# Tuning a nanobody against ribosome-binding factor A

The target was ribosome-binding factor A from a Gammaproteobacteria bacterium.

Target sequence: MSREYPRKLRVAAELQRVANELLAHDINDPRLAGVRISAVELSGDLSIARLYFNTLDPDDDPEPIETAFERASGFFRSRLGRAVQLRRVPELSFIQDLGPRRGFELTHLIDELVEDEQSAEDEDRAEEQ

Starting nanobody, numbered sequentially along the chain: QVQLVESGGGSVQAGGSLRLSCAASGRTFSIAYVAWFRQAPGKERENVAVIEWFNGTTYYAESVKGRFTISRDNAKNTVYLQMNSLKPEDTAVYYCAALTSVGPRIRAASSYRYWGQGTQVTVSS

Predicted complex (target, then binder):
Amino acid sequence: MSREYPRKLRVAAELQRVANELLAHDINDPRLAGVRISAVELSGDLSIARLYFNTLDPDDDPEPIETAFERASGFFRSRLGRAVQLRRVPELSFIQDLGPRRGFELTHLIDELVEDEQSAEDEDRAEEQ
Amino acid sequence: QVQLVESGGGSVQAGGSLRLSCAASGRTFSIAYVAWFRQAPGKERENVAVIEWFNGTTYYAESVKGRFTISRDNAKNTVYLQMNSLKPEDTAVYYCAALTSVGPRIRAASSYRYWGQGTQVTVSS
């Protein structure tokens, strides 16, 4: 049984698929070799698309990759706009993703809860009767 | 390269309010999170609040929850910290910081590469 998705989530998934096809088949810039789009987020009005990318080595300096995306942004924007046929082609923003997307939210929540629990409870041993 | 400039610090009586501003410039399209940190004399720098740049999701330290509000201006590259019901314990230098990647530990100061110079907040009893 498929779930209903907001239009925004469906468009984001399609943008991710097409962007990865472009990276695999249409982009020859060596700075983008091995780069993949791990997720796409759209603004509420669909005017901005934020594309999250990862690299084979998360310790690589992302600046050359960010520069390459800036130079290719018009190409990406044109091809992505055609693929999803939006009334207005969103502006693109490229952000490095330093962790596995699936583990990121859980690890963030766990780390935040641990850090916020500075007022640790006392060990409750008074309940013996 | 991201540059951050804080403003709005000052002195106020306990129970008062202040609003801090953090103006970002440079490669702002690379910003994923903006956070406020604070450091009291002799203490470690601690996270106060975080906002996700793109979608506006917010996170707060327990000690400020309900009193402080982090927000951003849609049209500008500016993040605010509205501080209400201020207490003497809130006295510190407040820093704005930017993180240009996504990943774990968004409350840890060591995750943040770009920092403002800080603005002093003093709360008198």
């Amino acid at each position: 049984m498929s779930r209903e998705y907001p239009r925004k989530l469906r468009v984001a998934a399609e943008l991710q698929r097409v962007a990865n096809e472009l990276l695999a088949h249409d982009i020859n810039d060596p700075r983008l070799a091995g780069v993949r789009i791990s997720a796409v987020e759209l603004s509420g009005d669909l005017s901005i698309a934020r594309l999250y990318f990862n690299t084979l080595d998360p310790d690589d300096d992302p600046e050359p990759i960010e520069t390459a995306f800036e130079r290719a942004s018009g190409f990406f924007r044109s091809r992505l706009g055609r693929a999803v046929q939006l009334r207005r082609v969103p502006e693109l923003s490229f952000i490095q993703d330093l962790g596995p997307r699936r583990g990121f939210e859980l690890t963030h929540l766990i780390d935040e809860l641990v850090e916020d629990e500075q007022s640790a409870e006392d060990e409750d041993r008074a309940e013996e009767q | 390269q991201v540059q951050l400039v804080e403003s709005g610090g000052g002195s106020v009586q306990a129970g008062g309010s202040l609003r801090l501003s953090c103006a970002a410039s440079g490669r702002t399209f690379s910003i994923a999170y903006v956070a406020w940190f604070r450091q009291a004399p002799g203490k470690e720098r601690e996270n106060v609040a975080v906002i996700e740049w793109f979608n506006g999701t917010t996170y707060y330290a327990e000690s400020v929850k309900g009193r402080f509000t982090i927000s951003r201006d849609n049209a500008k590259n500016t993040v605010y910290l509205q501080m209400n019901s201020l207490k003497p314990e809130d006295t510190a230098v407040y820093y704005c910081a930017a993180l240009t990647s996504v990943g774990p530990r968004i409350r840890a100061a060591s995750s943040y590469r770009y920092w403002g110079q800080g603005t002093q907040v003093t709360v008198s009893s």

All structures and binding outcomes here are computed predictions, with no experimental measurements behind them.

## 1. I31N and G103R

I31N and G103R in the binder were expected to lower affinity for the target. In CDR1, I31 had made a backbone hydrogen bond to the target's R50, while G103 in CDR3 had no steady partner. The candidate could not be placed reliably on the target, so neither mutation could be singled out. The starting design remained the baseline.

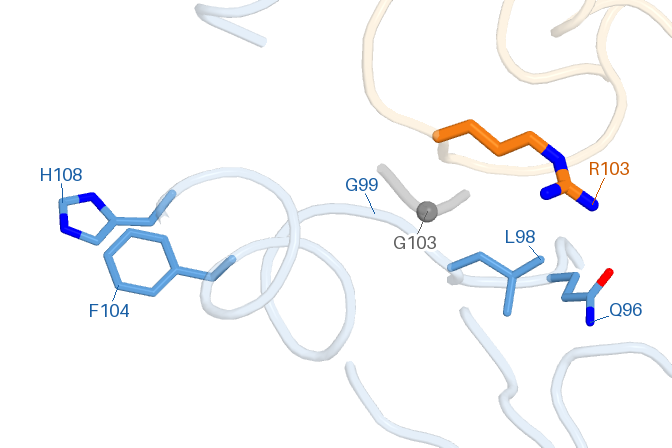
G103R near target Q96, L98 and G99, with the old side chain gray, the new one orange and target residues blue. The close-ups each come from a single predicted structure, whose polar contacts are dashed; a bond that most other predictions lack is treated as absent in the text.

## 2. F54A and P104N

Per the model, F54A with P104N probably left recognition of the target intact. The ring of F54, in CDR2, had rested against target E41, L42, S43, I48 and R50; alanine reached only R50. In CDR3, N104 brushed target L98, where proline had made no lasting contact.

The binder also shifted, giving its R27 a salt bridge with target E63 and bringing its F29 against target F94. Those gains may have offset the missing ring. The baseline stayed unchanged.

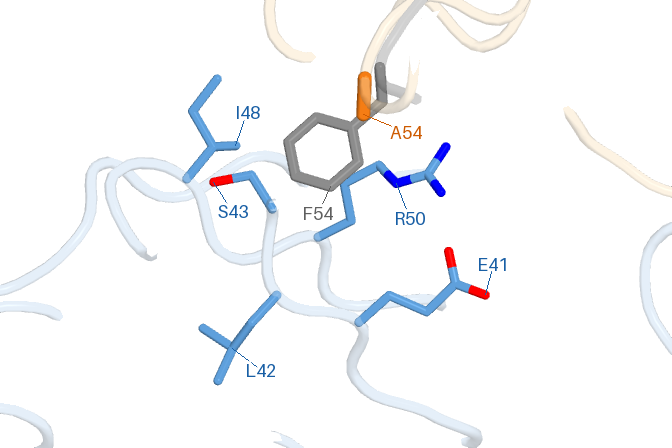
F54A beside target E41, L42, S43, I48 and R50.

## 3. S30A and F54W

S30A and F54W, compared with the baseline, were predicted to reduce affinity. S30 in CDR1 had only grazed target I95, whereas F54 covered the patch from target E41 to R50. No convincing complex emerged. Tryptophan's larger ring may have fitted that patch poorly, though S30A could also have contributed. Both were dropped.

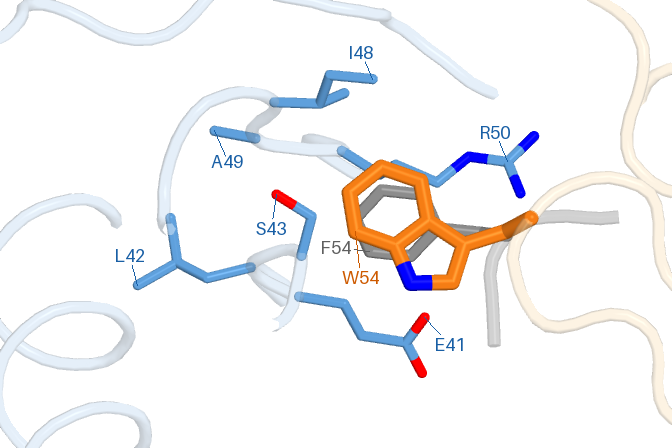
F54W among target E41, L42, S43, I48, A49 and R50.

## 4. I31T and G103M

With I31T and G103M, the modelled complex stayed about as strong as before. T31 lost the backbone hydrogen bond to target R50 and only skimmed R50 and I95. M103, however, laid its flexible, nonpolar side chain on target L98, and in the shifted pose the binder's S101 gained a hydrogen bond to target Q96. The gains and the loss plausibly cancelled, and the baseline was kept.

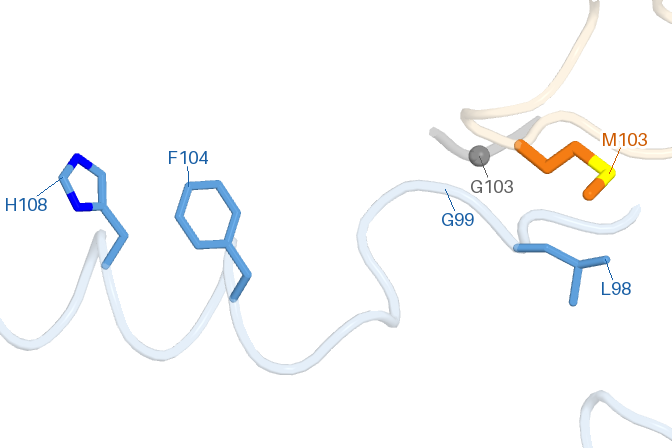
G103M near target L98, G99, F104 and H108.

## 5. I31L and G103I

The predicted effect of I31L and G103I was weaker binding. The same CDR1 and CDR3 positions changed, but this time the binder found no well-defined placement. Isoleucine branches close to the backbone and may have been harder to accommodate at 103 than methionine, although the change at 31 confounded that comparison. Neither mutation was retained.

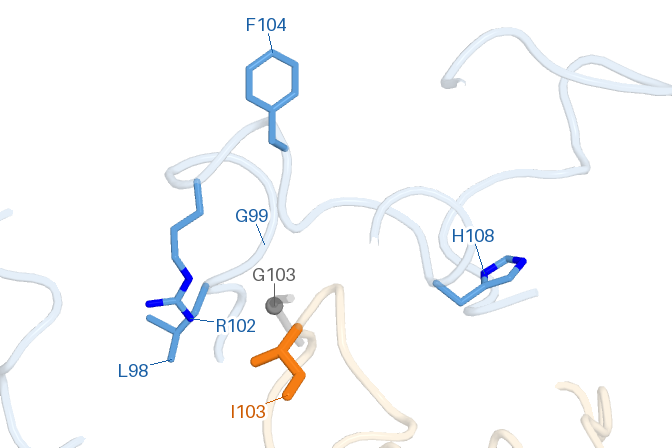
G103I near target L98, G99, R102, F104 and H108.

## 6. F54D

With F54D alone, binding was expected to decrease relative to the baseline. A broad nonpolar ring gave way to a short, negatively charged side chain, and the model no longer settled on a complex. Since alanine had been tolerated here alongside P104N, lost bulk was probably not the whole story. Aspartate is costly to shield from water and could be repelled by target E41. F54 stayed.

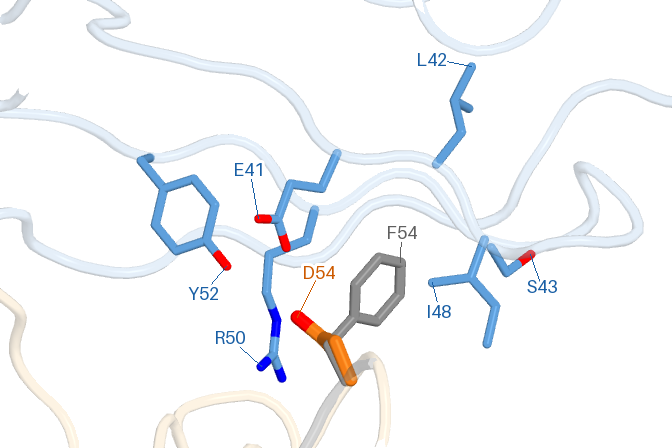
F54D laid onto the earlier design's pose, beside target E41, L42, S43, I48, R50 and Y52.

## 7. G103H

G103H in the binder was expected to lower affinity for the target. The glycine had no steady contact to lose, yet replacing it was enough to leave the binding pose uncertain. CDR3 may have needed flexibility here, which a long, pliable methionine could perhaps accommodate better than a rigid ring. The baseline kept its glycine.

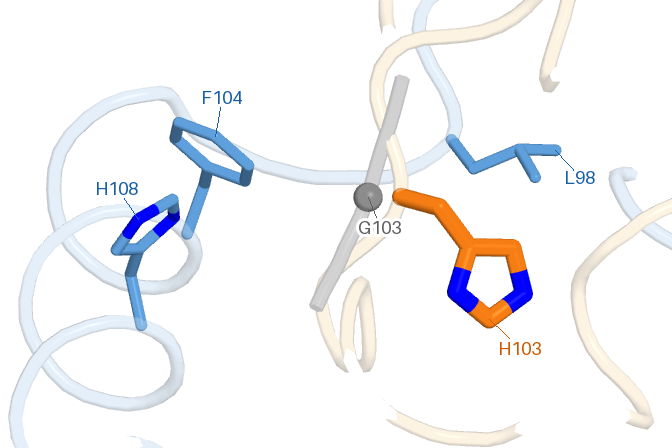
G103H near target L98, F104 and H108.

## 8. R105D

Per the model, R105D probably enhanced recognition of the target. Neither arginine nor aspartate at this CDR3 position held a steady target contact. Instead the pose moved: the binder's R27 gained a salt bridge with target E63, and its V102 gained a hydrogen bond, backbone to backbone, with target G99.

The charge reversal thus seemed to act indirectly, perhaps through the shape of the loop. This candidate became the new baseline.

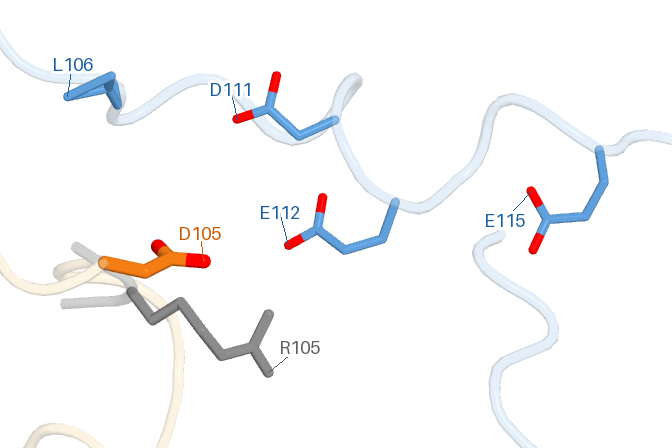
R105D with target L106, D111, E112 and E115.

## 9. I106S and R113L

I106S and R113L, both in CDR3, were predicted to preserve the baseline's affinity. Leucine could not keep R113's salt bridge with target D61, and as the binder repositioned, its V102 lost the bond to target G99.

In exchange, S106 lightly touched target F104 and E105, the binder's Y33 packed against and hydrogen-bonded to that E105, and its V50 met that F104. This looked like an even trade, and neither mutation was carried forward.

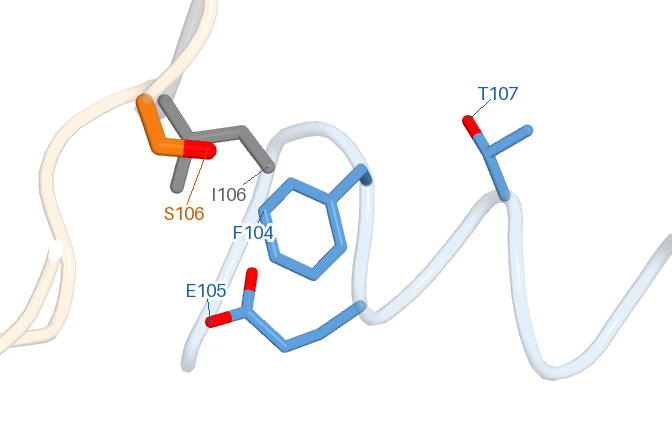
I106S near target F104, E105 and T107.

## 10. G103H and R113K

With G103H and R113K, the modelled complex weakened sharply. In the baseline, G103 sat lightly against target L98 and G99, and R113 paired with target D61. Lysine preserved the positive charge, but the candidate had no dependable pose. Histidine was the natural suspect, having hurt on its own earlier, though lysine's share was unknown. Both were discarded.

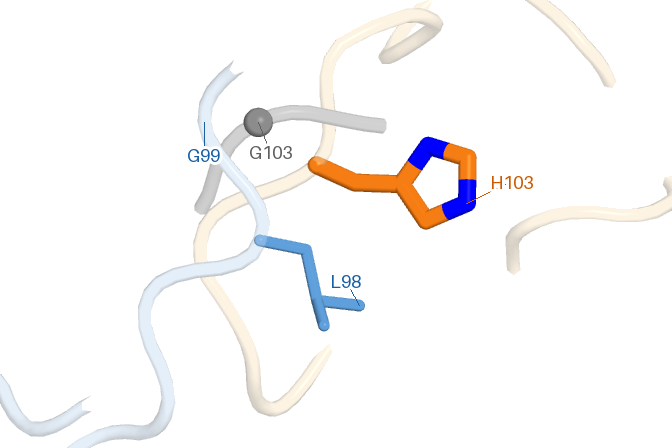
G103H beside target L98 and G99.

## 11. T100V and D105R

The computed effect of T100V and D105R was weaker binding. In CDR3, T100 had grazed target E66, I95 and Q96; valine, similar in shape but lacking the hydroxyl, grazed only Q96. The restored R105 again had no steady partner, and the pose shifted. The result fitted the earlier preference for aspartate at 105 without isolating valine's effect. The baseline was unchanged.

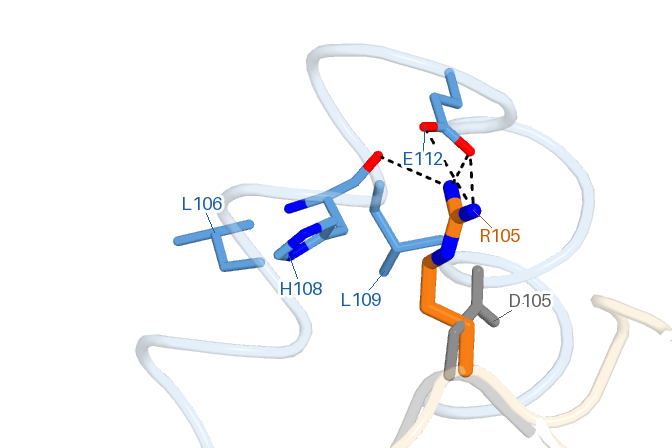
D105R with target L106, H108, L109 and E112.

## 12. R113Y

Once R113Y was introduced, binding was expected to fall below the baseline. Uncharged tyrosine gave up the salt bridge with target D61 and found no replacement. The binder also moved, breaking the backbone bond between its V102 and target G99.

The R113L candidate had suffered the same losses but picked up contacts elsewhere, which may explain why it held level. Arginine, a natural match for this acidic stretch, was retained.

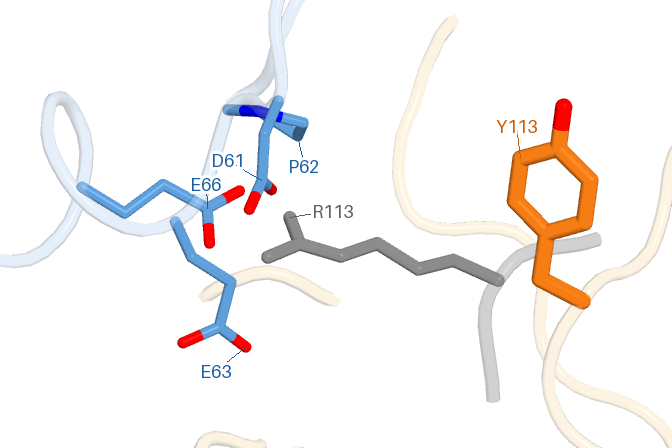
R113Y near target D61, P62, E63 and E66.

## 13. S30L and A109P

S30L and A109P in the binder were expected to raise affinity for the target. S30 had only brushed target E66, F94 and I95, while the larger leucine packed against E66, presumably along its nonpolar stem. Position 109 in CDR3 had no steady contact either way, though proline could have stiffened the loop.

The binder's F29 gained a backbone-to-backbone hydrogen bond with target F94. Its R27 moved onto target E70, giving up the E63 salt bridge and its packing on E66, and its V102 lost the bond to target G99. Credit could not be divided between the mutations, and both entered the baseline.

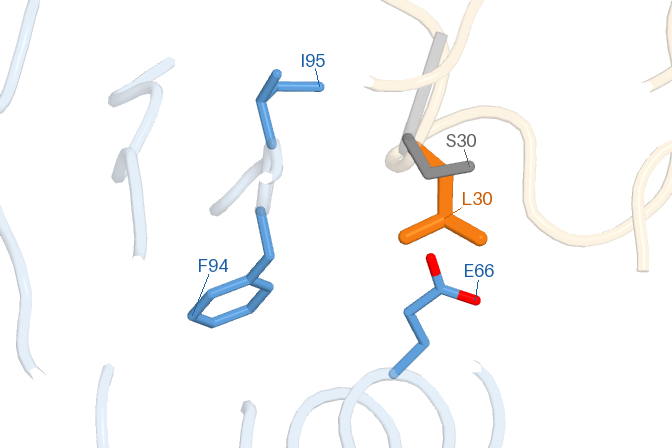
S30L beside target E66, F94 and I95.

## 14. F29S and V34I

Per the model, F29S with V34I probably improved recognition of the target. Both lay in CDR1. F29 had packed on target E70 and F94 and made backbone hydrogen bonds to S93 and F94; serine kept only the bond to S93. Position 34 had no steady target contact before or after.

The contacts did not explain the gain. A small residue at 29 may have let the loop sit more comfortably, or isoleucine may have supported it from within. The pair became the new baseline.

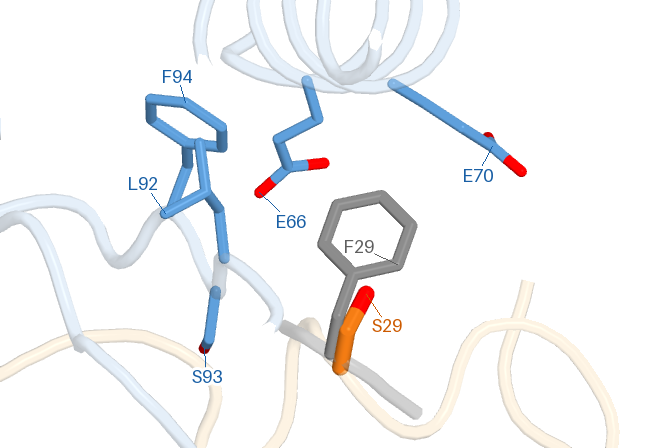
F29S near target E66, E70, L92, S93 and F94.

## 15. S29A and G103R

S29A and G103R, compared with the baseline, were predicted to reduce affinity substantially. A29 lost the backbone bond to target S93 and merely skimmed S93 and I95. R103 packed on target L98, where glycine had lightly touched L98, G99 and R102.

Farther away, the binder's Q1 and R27 lost their hydrogen bonds to target E63 and T67, respectively. Its E52 no longer sat close to the like-charged target E41, but that relief was apparently too little. Neither mutation was kept.

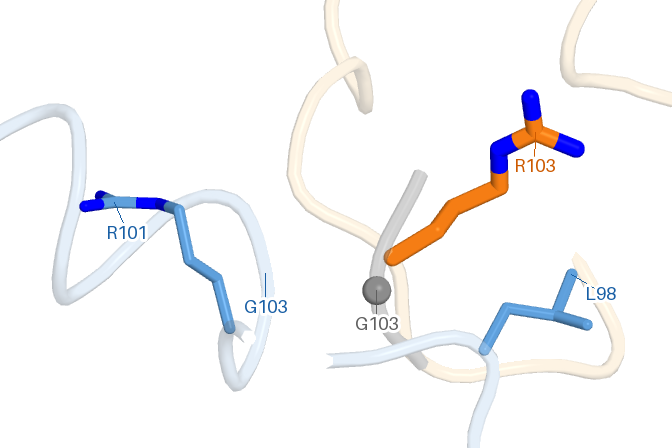
G103R, with the old binder laid onto the new pose, near target L98, R101 and G103.

## 16. S29F and S101N

With S29F and S101N, the modelled complex weakened. Phenylalanine recovered its packing on target E70 and F94 and its backbone bond to F94, while N101 in CDR3 packed on target Q96 and L98 just as serine had. The contacts therefore offered no explanation. The result was consistent with a preference for serine at 29, but asparagine could equally have been responsible. The baseline stood.

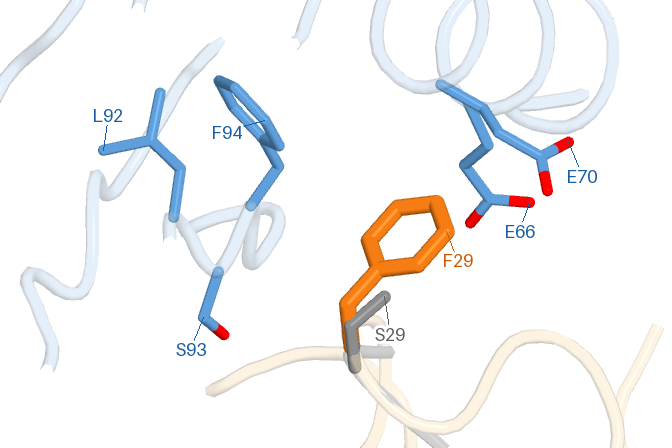
S29F near target E66, E70, L92, S93 and F94.

## 17. S29D and I31S

The expected effect of S29D and I31S was weaker binding. D29 kept the backbone bond to target S93, and S31 grazed target R50 and I95 much as isoleucine had, but the binder's R27 lost its hydrogen bond to target T67. An added negative charge near target E66 and E70 may have unsettled CDR1, though the smaller residue at 31 could also have mattered. Both were dropped.

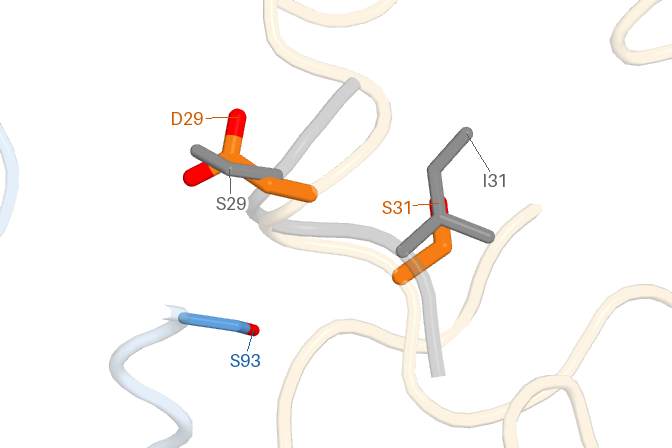
S29D and I31S with target S93.

## The best design and what this target wants

Candidate 14 was the best overall, carrying F29S, S30L, V34I, R105D and A109P. It was predicted to bind far better than the starting nanobody, with moderate confidence in the modelled interface.

Final sequence: QVQLVESGGGSVQAGGSLRLSCAASGRTSLIAYIAWFRQAPGKERENVAVIEWFNGTTYYAESVKGRFTISRDNAKNTVYLQMNSLKPEDTAVYYCAALTSVGPDIRAPSSYRYWGQGTQVTVSS

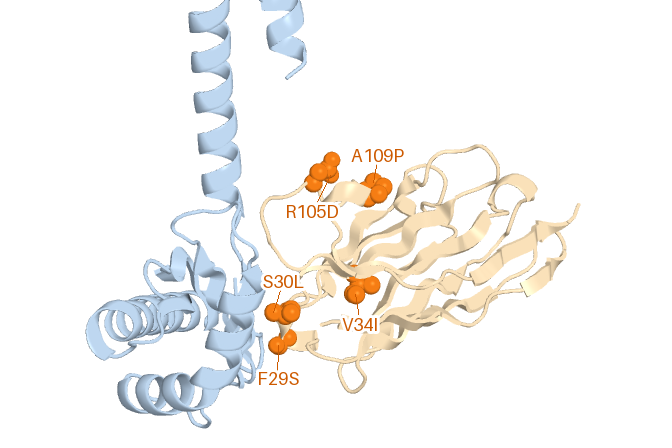
The whole final complex, with the target pale blue, the binder pale orange and side chains that differ from the start as orange spheres.

Along the target's acidic helix, the predictions favored positive and hydrogen-bonding partners. In the final binder, R27 paired with target E70 and bonded to T67, R113 paired with target E66, and Q1 bonded to target E63. Leucine at binder position 30 added packing on E66, while serine at 29 held a backbone bond to the target strand at S93.

On the target's sheet, they favored phenylalanine at binder position 54, spread across E41, L42, S43, I48 and R50. In CDR3, S101, V102 and P104 supplied compact side chains around target Y52 and Q96 to L98, with V102 bonding backbone to backbone with Q96 and L98. Glycine was the safest choice at binder position 103, and aspartate was preferred to arginine at 105 despite making no steady contact.

The clearest things to avoid, each predicted to weaken binding on its own, were aspartate at 54, histidine at 103 and tyrosine at 113. Tryptophan at 54, arginine or isoleucine at 103, and replacements for S29 were also disfavored, but only in combination with other mutations. The binder's E52 remained close to target E41, a possible charge repulsion that no candidate tested directly.